# Minibinder replacements against a TY-Chap central domain-containing protein

The target is a TY-Chap central domain-containing protein, possibly just one domain of it. Its site is largely helical, bordered by strands and loops, and mixes aromatic and charged side chains. All structures and binding effects here are inferred by computation, not observed in experiments.

Target sequence: MMEFETEQQKQVFERILPWVYAVFDKASVSVHEDKPLVRITFGSAFVVVNVYPWRDDAVVNVRSYVVTNTEITPDLMFFLLRENDDMRFGAFGIDEENDIFFEYAIVGSTCDQPELKAAVGAVAFTADEYDDQIVERWGGERAIDR

Starting 71-residue binder: SRGRFVELAQFYFDEEVTQAFKKEVEEKGLTDPREIYDLAIKYAEENLGPGLLAKAEYNFERLLKYLERQQ

Backbone model:
Amino acid sequence: MMEFETEQQKQVFERILPWVYAVFDKASVSVHEDKPLVRITFGSAFVVVNVYPWRDDAVVNVRSYVVTNTEITPDLMFFLLRENDDMRFGAFGIDEENDIFFEYAIVGSTCDQPELKAAVGAVAFTADEYDDQIVERWGGERAIDR
Amino acid sequence: SRGRFVELAQFYFDEEVTQAFKKEVEEKGLTDPREIYDLAIKYAEENLGPGLLAKAEYNFERLLKYLERQQ
């Protein structure tokens, strides 16, 4: 059963979910059982859309995973920080499993379908731009290959 | 190159505009990333409002640079 912490989180998630199905093939979309989180797998990309409560609003967080099981060395950390300085929208990060992602956040109350679609595209193509390079230099696997 | 630009374009353009862009790339036989990029920018300028246009231009340029690096 889907669990929401706030009414605004629920309203935003319920608004964006039909947009996801309108834009992406249904077979490519997986809605999390318990959380307002959608996984989208398409072409060369693995994207997660997660809706977080934020103040009296919500955040639509759009994240593409880049690589998994990489050794997070100082050199890799420095690389990611330098690349972030050149990013106009979004940033690289690591999650609690030390998997590398690129993510972009949208204010929930003003998010519309074109903005969500564009954000998914942006993170997916950025992840694809970097995944082979990171695997070659620091190991791990591309997120799309897991 | 043309598959990658069409794939990215579908995130900015509606279906009709995406198919028109794809058709023109195919009809002109475009394979050079720079030429496909120039066409993508033309379509973006003609079809997108200012905010989406700025983001599309940025990401089309990044795709162009990535593909040129691969040549």
């Amino acid at each position: 059963m889907m669990e929401f912490e706030t009414e605004q989180q629920k309203q935003v998630f319920e608004r964006i979910l039909p947009w996801v199905y309108a834009v992406f093939d249904k077979a490519s979309v997986s809605v999390h059982e318990d959380k307002p989180l959608v996984r989208i797998t398409f072409g060369s990309a693995f994207v997660v859309v997660n809706v977080y409560p934020w103040r009296d609003d919500a955040v639509v967080n759009v994240r593409s995973y880049v690589v998994t099981n990489t050794e997070i060395t100082p050199d890799l950390m420095f690389f990611l920080l330098r690349e972030n300085d050149d990013m106009r929208f979004g940033a690289f990060g690591i999650d609690e499993e030390n998997d590398i992602f690129f993510e972009y956040a949208i204010v929930g109350s003003t998010c519309d379908q074109p903005e969500l679609k564009a954000a998914v595209g942006a993170v997916a193509f950025t992840a694809d731009e970097y995944d082979d390079q990171i695997v070659e230099r620091w190991g791990g696997e591309r997120a799309i290959d897991r | 190159s043309r598959g990658r630009f069409v794939e990215l374009a579908q995130f900015y353009f509606d279906e009709e505009v995406t198919q028109a862009f794809k058709k023109e790339v195919e009809e002109k036989g475009l394979t050079d990333p720079r030429e496909i990029y120039d066409l993508a920018i033309k379509y973006a300028e003609e079809n997108l409002g200012p905010g989406l246009l700025a983001k599309a231009e940025y990401n089309f340029e990044r795709l162009l640079k990535y593909l040129e690096r691969q040549q």

The binder meets the site mainly through helices 1 and 4. Each mutant is built on the running best and compared with it. Replacements always refer to the binder.

## Phe11Gln/Tyr58Met/Tyr66Phe

Predicted binding is reduced. In the starting design, Phe11 of helix 1 lies against target Phe24, Phe42, Lys117, Gly121 and Phe125, while on helix 4 Tyr58 meets target Arg88 and Phe89, and Tyr66 meets Glu129. The mutant has no reliable pose. Polar glutamine plausibly suits the aromatic patch poorly, though the other replacements may contribute.

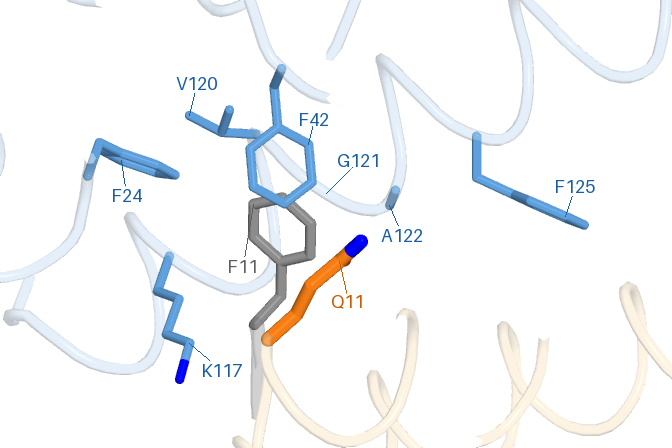
Phe11Gln near target Phe24, Phe42 and Phe125, with the old side chain gray, the new one orange and target residues blue. The close-ups each come from a single predicted structure, whose polar contacts are dashed; the text goes by what most predictions agree on, which may be fewer bonds.

## Leu8Ile/Leu52Tyr/Arg69Lys

This mutant ranks lower and cannot be placed with confidence. Leu8 originally rests on target Phe125, whereas Leu52 only grazes target Pro114 and Ala118, and Arg69 grazes Glu129. Altered branching at 8 or added bulk at 52 could disturb the fit.

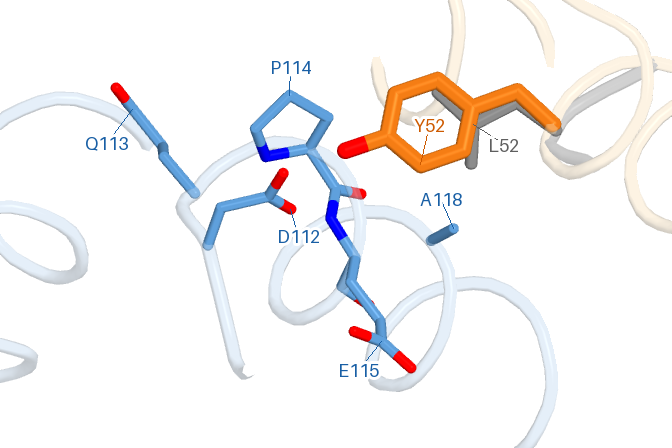
Leu52Tyr overlaid on the earlier pose, near target Pro114, Glu115 and Ala118.

## Tyr58Phe/Asn59Phe

The modelled interaction gets much stronger. Phe58 gives up tyrosine's hydrogen bond to the target Arg88 backbone, but keeps packing against Arg88 and Phe89 and adds Met87. Asn59 hardly reaches target Ala122, while Phe59 contacts it along with Phe89 and Tyr104, probably filling underused hydrophobic space. Both replacements enter the running best.

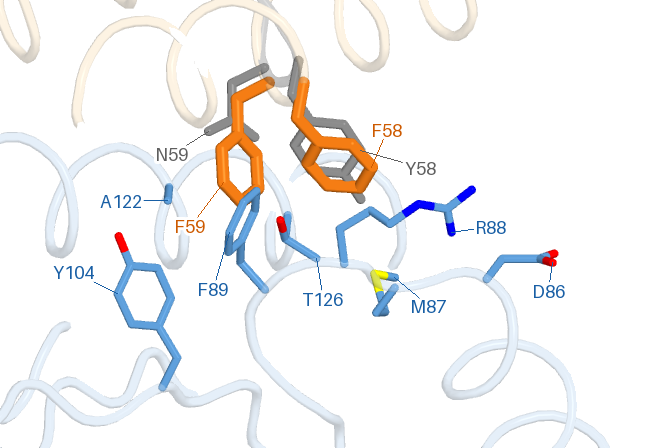
Tyr58Phe/Asn59Phe with target Met87, Arg88, Phe89, Tyr104 and Ala122.

## Phe13Glu/Leu52Trp

Predicted binding is greatly reduced, and no dependable pose emerges. Loop residue Phe13 hydrogen-bonds to target Lys117 through its backbone, which glutamate could also do. Tryptophan may be too bulky where Leu52 skims target Pro114, Glu115 and Ala118, but losing the Phe13 ring could also unsettle the binder.

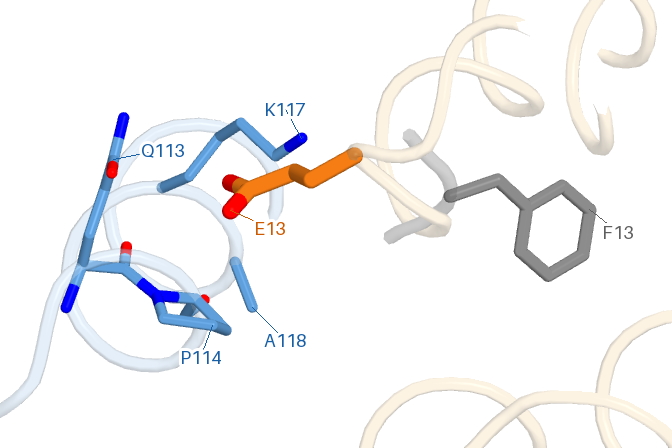
Phe13Glu overlaid on the earlier pose, near target Pro114, Lys117 and Ala118.

## Phe11Arg/Tyr66Thr

This pair is expected to hurt badly, and its placement is uncertain. Arginine puts a charge where Phe11 meets target Phe24, Phe42 and Phe125, close to the positive Lys117. Threonine shortens the side chain lying against target Glu129. As in the earlier mutant, positions 11 and 66 change together, so their effects cannot be separated.

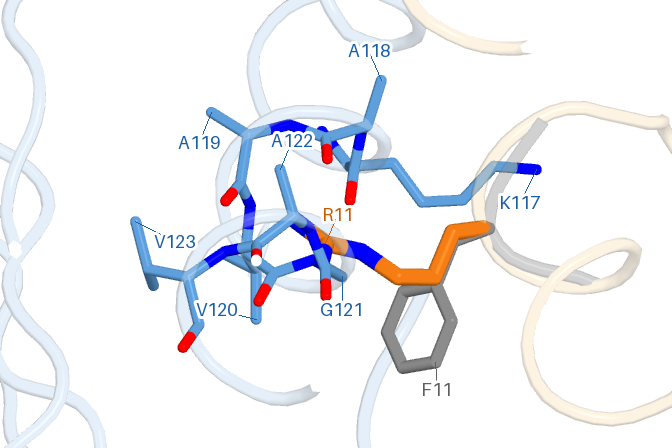
Phe11Arg overlaid on the earlier pose, near target Lys117, Ala118 and Gly121.

## Gly3Phe/Gly49Arg/Leu67Phe

Predicted binding is improved. Neither loop glycine has a lasting target contact, but Phe3 packs against target Phe42, Ala45 and Asp128, and Arg49 forms salt bridges with target Asp112 and Glu115. Position 67 makes no persistent contact before or after.

The pose shifts: binder Ser1 and Arg2 now engage target Asp128, while Arg4 loses its contacts and Glu7 leaves target Phe125. The added loop contacts probably explain the gain. All three replacements carry forward.

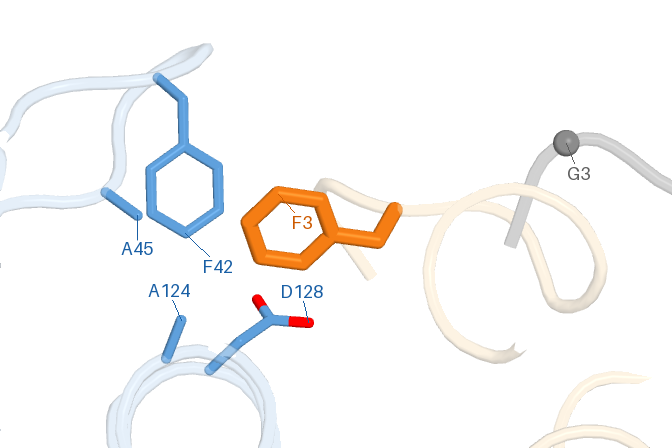
Gly3Phe, with the old binder overlaid on the new pose, near target Phe42, Ala45, Ala124 and Asp128.

## Phe3Met/Arg62Trp

The mutant ranks far lower, with no trustworthy pose. Methionine removes the ring beside target Phe42. On helix 4, Arg62 lies on target Phe125, hydrogen-bonds to Thr126 and pairs with Glu129, and bulky, neutral tryptophan cannot supply that salt bridge. Either loss could matter.

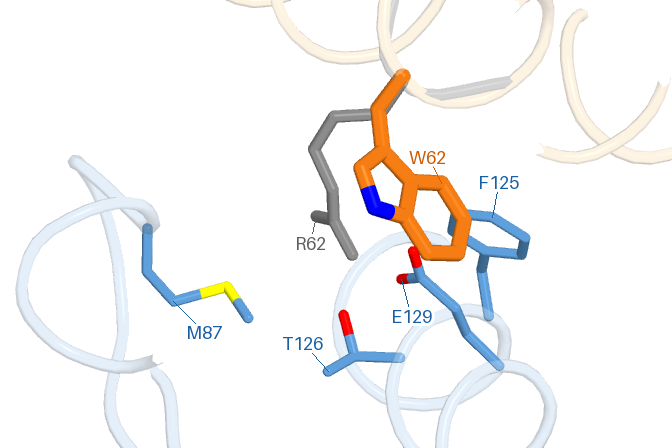
Arg62Trp overlaid on the earlier pose, near target Met87, Phe125, Thr126 and Glu129.

## Phe58Asp/Leu63Ala

The modelled interaction gets stronger. Asp58 trades packing on target Met87 and Arg88 for a salt bridge with Arg88. Ala63 still touches target Phe125, and its smaller size may let neighbours settle differently: binder Phe3 gains Phe125, while Arg62 leaves that ring for target Met87 and Tyr130. Both replacements join the running best.

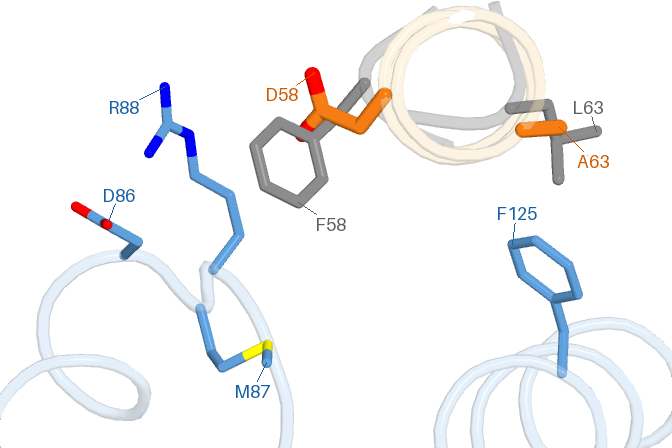
Phe58Asp/Leu63Ala with target Met87, Arg88 and Phe125.

## Arg2Asp/Asp32Ser/Lys55Met

These replacements are expected to hurt. Arg2 forms salt bridges with target Asp128 and Asp131, whereas Asp2 gains a hydrogen bond to target Ser44 but brings like charge near Asp128. On helix 4, Met55 keeps target Phe89 yet loses lysine's hydrogen bond to Tyr104 and salt bridge with Glu115. Position 32 stays off the interface.

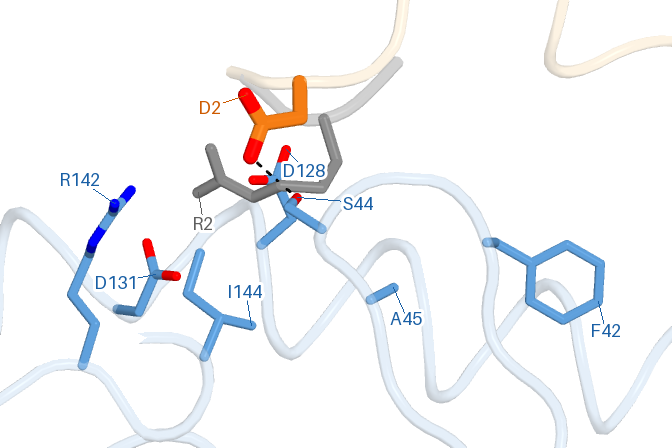
Arg2Asp near target Ser44, Asp128 and Asp131.

## Arg4Asn/Lys55Met/Asp58Phe

Predicted binding is essentially unchanged. Met55 and Phe58 give up salt bridges, but Met55 packs against target Phe89, Tyr104 and Ala118, and Phe58 against Met87, Arg88 and Phe89. This broader packing may offset the lost charge pairs. Position 4 has no stable contact either way, and the running best stays as it is.

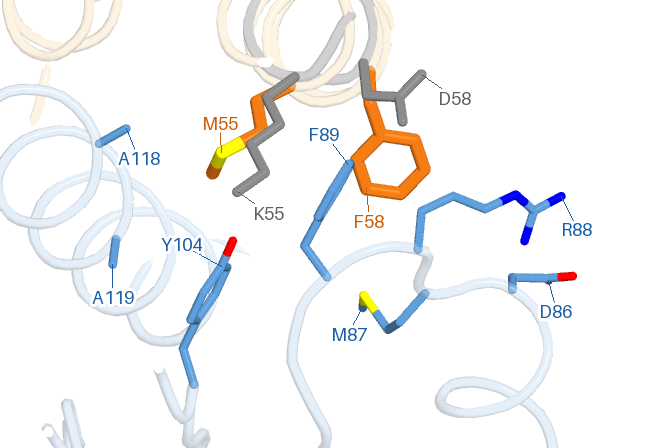
Lys55Met/Asp58Phe with target Met87, Arg88, Phe89, Tyr104 and Ala118.

## Ser1Ala/Arg49Tyr/Leu52Arg

The modelled interaction gets much weaker. Ala1 loses serine's hydrogen bond to target Asp128, and Tyr49 loses the salt bridges with target Asp112 and Glu115. Arg52 keeps leucine's contact with target Pro114 and picks up Asp112, but the relocated charge apparently does not make up for the losses.

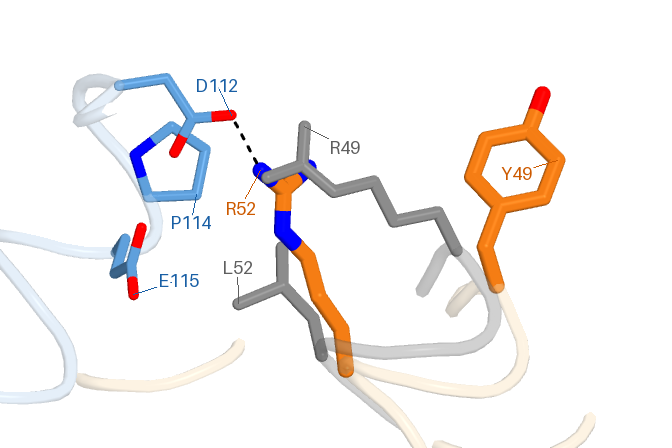
Arg49Tyr/Leu52Arg with target Asp112, Pro114 and Glu115.

## Arg2Asp/Tyr12Phe

This mutant ranks lower. In helix 1, Phe12 rests on target Ala118 just as tyrosine does. The likelier cause is Asp2, which keeps the backbone hydrogen bond to target Asp128 but swaps arginine's salt bridges for probable repulsion.

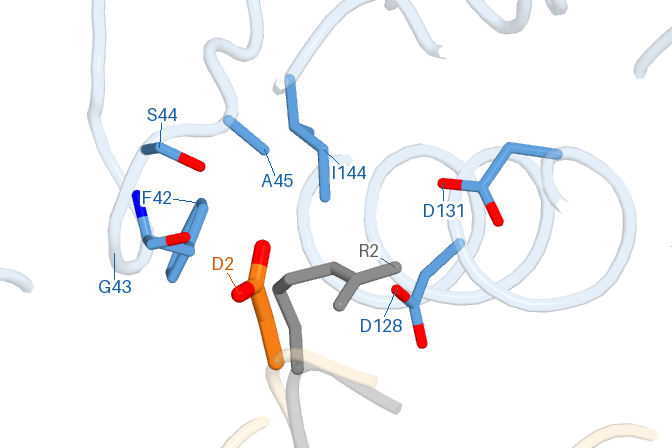
Arg2Asp near target Ala45, Asp128, Asp131 and Ile144.

## Arg2Asp/Lys55Met

Predicted binding is reduced. Both replacements remove a positive charge facing target acids: Asp128 and Asp131 for position 2, and Glu115 for position 55. Binder Gln10 also loses its backbone hydrogen bond to target Lys117.

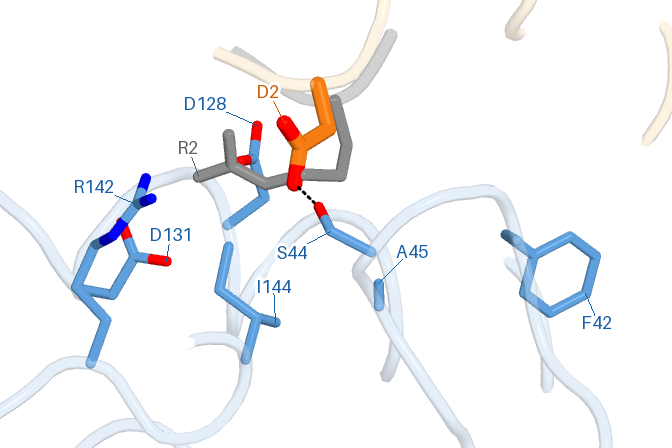
Arg2Asp beside target Ser44, Asp128, Asp131 and Arg142.

## Tyr12Phe/Lys55Met

The pair is expected to hurt. Phe12 retains target Ala118, but Met55 only brushes target Phe89, Tyr104 and Ala118, so little seems to replace lysine's polar bonds. Binder Arg2 also loses its salt bridge with target Asp131.

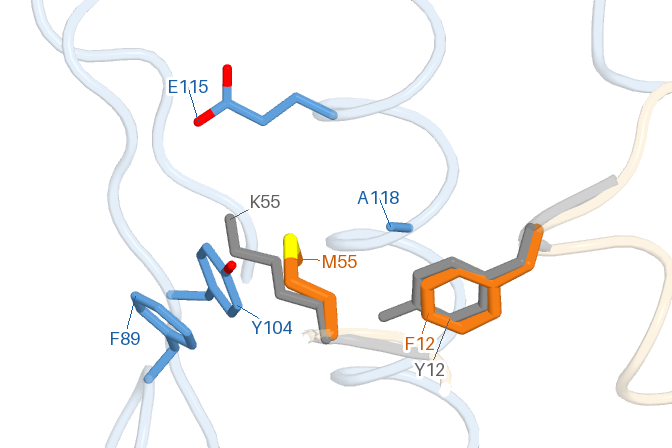
Tyr12Phe/Lys55Met with target Phe89, Tyr104, Glu115 and Ala118.

## Arg2Lys/Lys55Arg

Although both charges are preserved, the modelled interaction gets weaker. Arg55 reproduces lysine's contacts. Lys2 pairs with target Asp128, Asp131 and Asp132, but loses arginine's packing on Ala45 and Ile144 and sits near the positive Arg142. Side-chain shape may therefore matter along with charge.

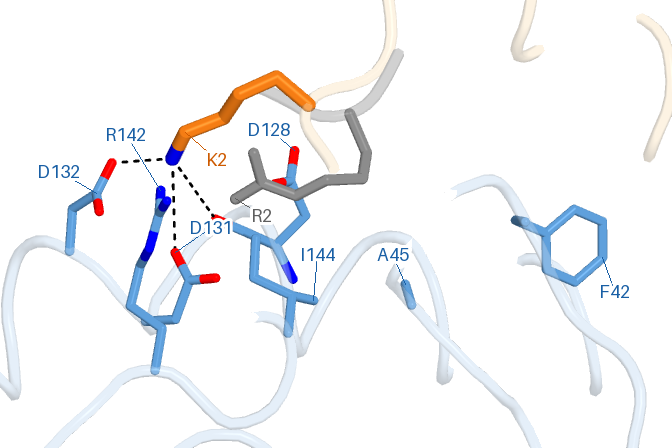
Arg2Lys near target Asp128, Asp131, Asp132 and Arg142.

## Arg2Glu/Arg49Ser/Lys55Met

The mutant ranks lower. Glu2 hydrogen-bonds to target Ser44 and keeps packing on Asp128 and Ile144, Ser49 makes no lasting contact, and Met55 retains only target Phe89. The salt bridges at all three positions disappear, which probably accounts for the decline.

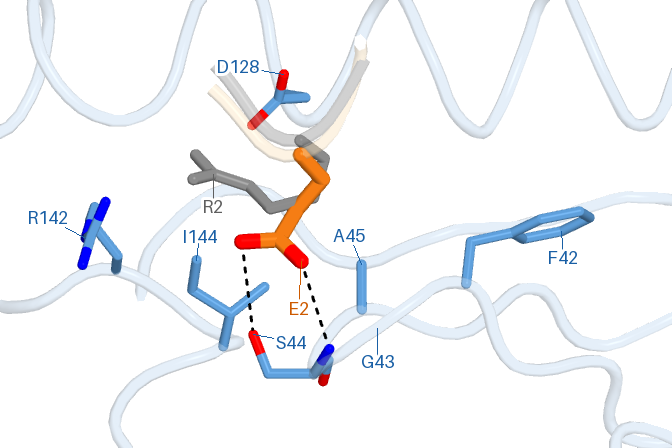
Arg2Glu near target Ser44, Asp128, Arg142 and Ile144.

## Phe3Asn/Ala63Leu

Predicted binding falls sharply. Phe3 nestles against target Phe42, Ala124 and Phe125, but Asn3 holds no contact, and binder Ser1 and Arg2 lose hydrogen bonds to target Asp128. This suggests that the ring anchors the N-terminal loop. Leu63 touches target Phe125 as alanine does, though its bulk may contribute.

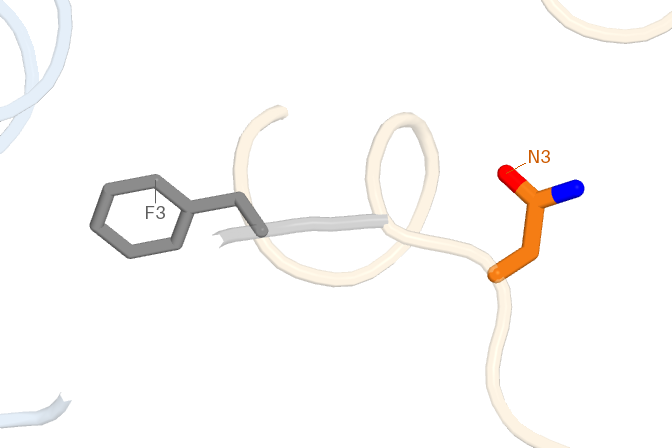
Phe3Asn, with the old binder overlaid on the new pose and no target residue near enough to draw.

## Arg4Ser/Tyr12Phe/Lys55Met

These changes are expected to hurt. Position 4 remains out of contact, and Phe12 stays on target Ala118. Met55 packs against target Phe89 and Tyr104 without lysine's hydrogen bond or its salt bridge to Glu115, the clearest loss among the replaced residues.

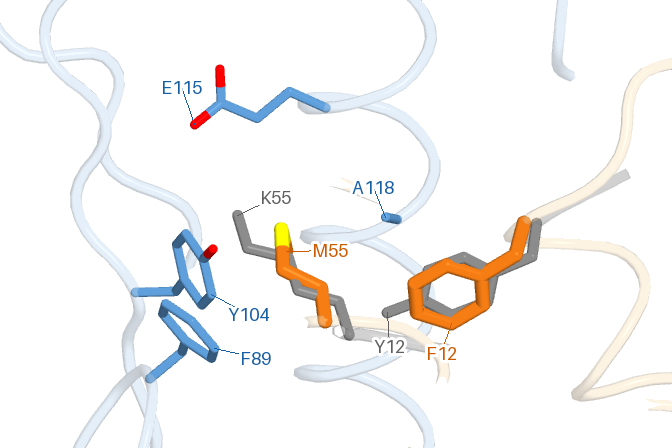
Tyr12Phe/Lys55Met beside target Phe89, Tyr104, Glu115 and Ala118.

## Arg2Asp/Asp32Ser

The modelled interaction gets weaker. Asp2 finds a salt bridge with target Arg142, but loses those with Asp128 and Asp131 and puts like charge beside Asp128. Since position 32 makes no steady contact in either form, the charge reversal is the probable cause.

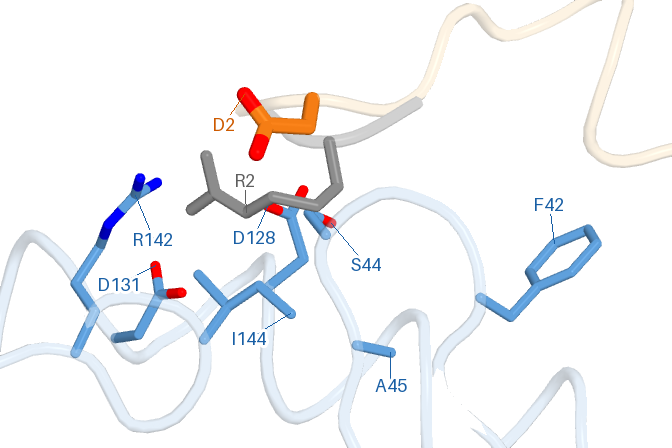
Arg2Asp with target Ser44, Asp128, Asp131 and Arg142.

## The overall best design

The best design is the Phe58Asp/Leu63Ala mutant, which differs from the start by Gly3Phe/Gly49Arg/Tyr58Asp/Asn59Phe/Leu63Ala/Leu67Phe. Its predicted binding is greatly improved, and its interface is modelled with confidence.

Final sequence: SRFRFVELAQFYFDEEVTQAFKKEVEEKGLTDPREIYDLAIKYAEENLRPGLLAKAEDFFERALKYFERQQ

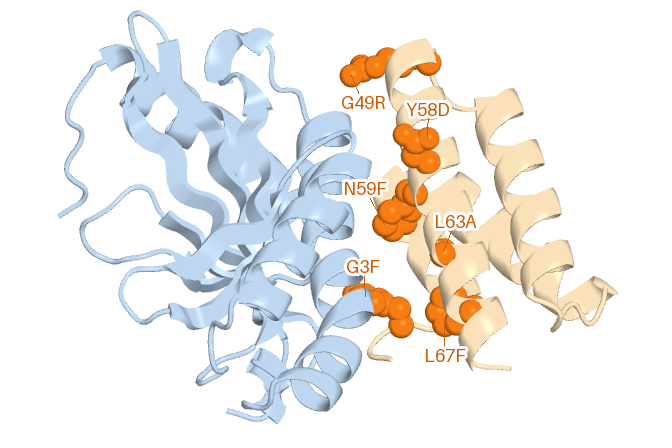
The whole final complex, with the target pale blue, the binder pale orange and side chains that differ from the start as orange spheres.

## What this target wants from a binder

Because no replacement is tested alone, these preferences are inferences. The predictions favor an aromatic core of binder Phe3, Phe11 and Phe59 over the target surface formed by Phe42, Gly121, Ala122 and Phe125. Binder Leu8, a small Ala63 and Tyr66 complete the packing around Phe125.

Around this core, they favor positive side chains facing the target's acids: Arg2 at Asp128 and Asp131, Arg49 at Asp112 and Glu115, Lys55 at Glu115, and Arg62 at Glu129. Binder position 58, beside target Arg88, accepts either aspartate or phenylalanine, and Met55 breaks even only in the mutant that also carries Phe58 and Asn4.

The predictions argue against polar residues at binder positions 3 and 11, acids at 2, losing the charge at 49 or 62, and replacing Leu52 with something larger.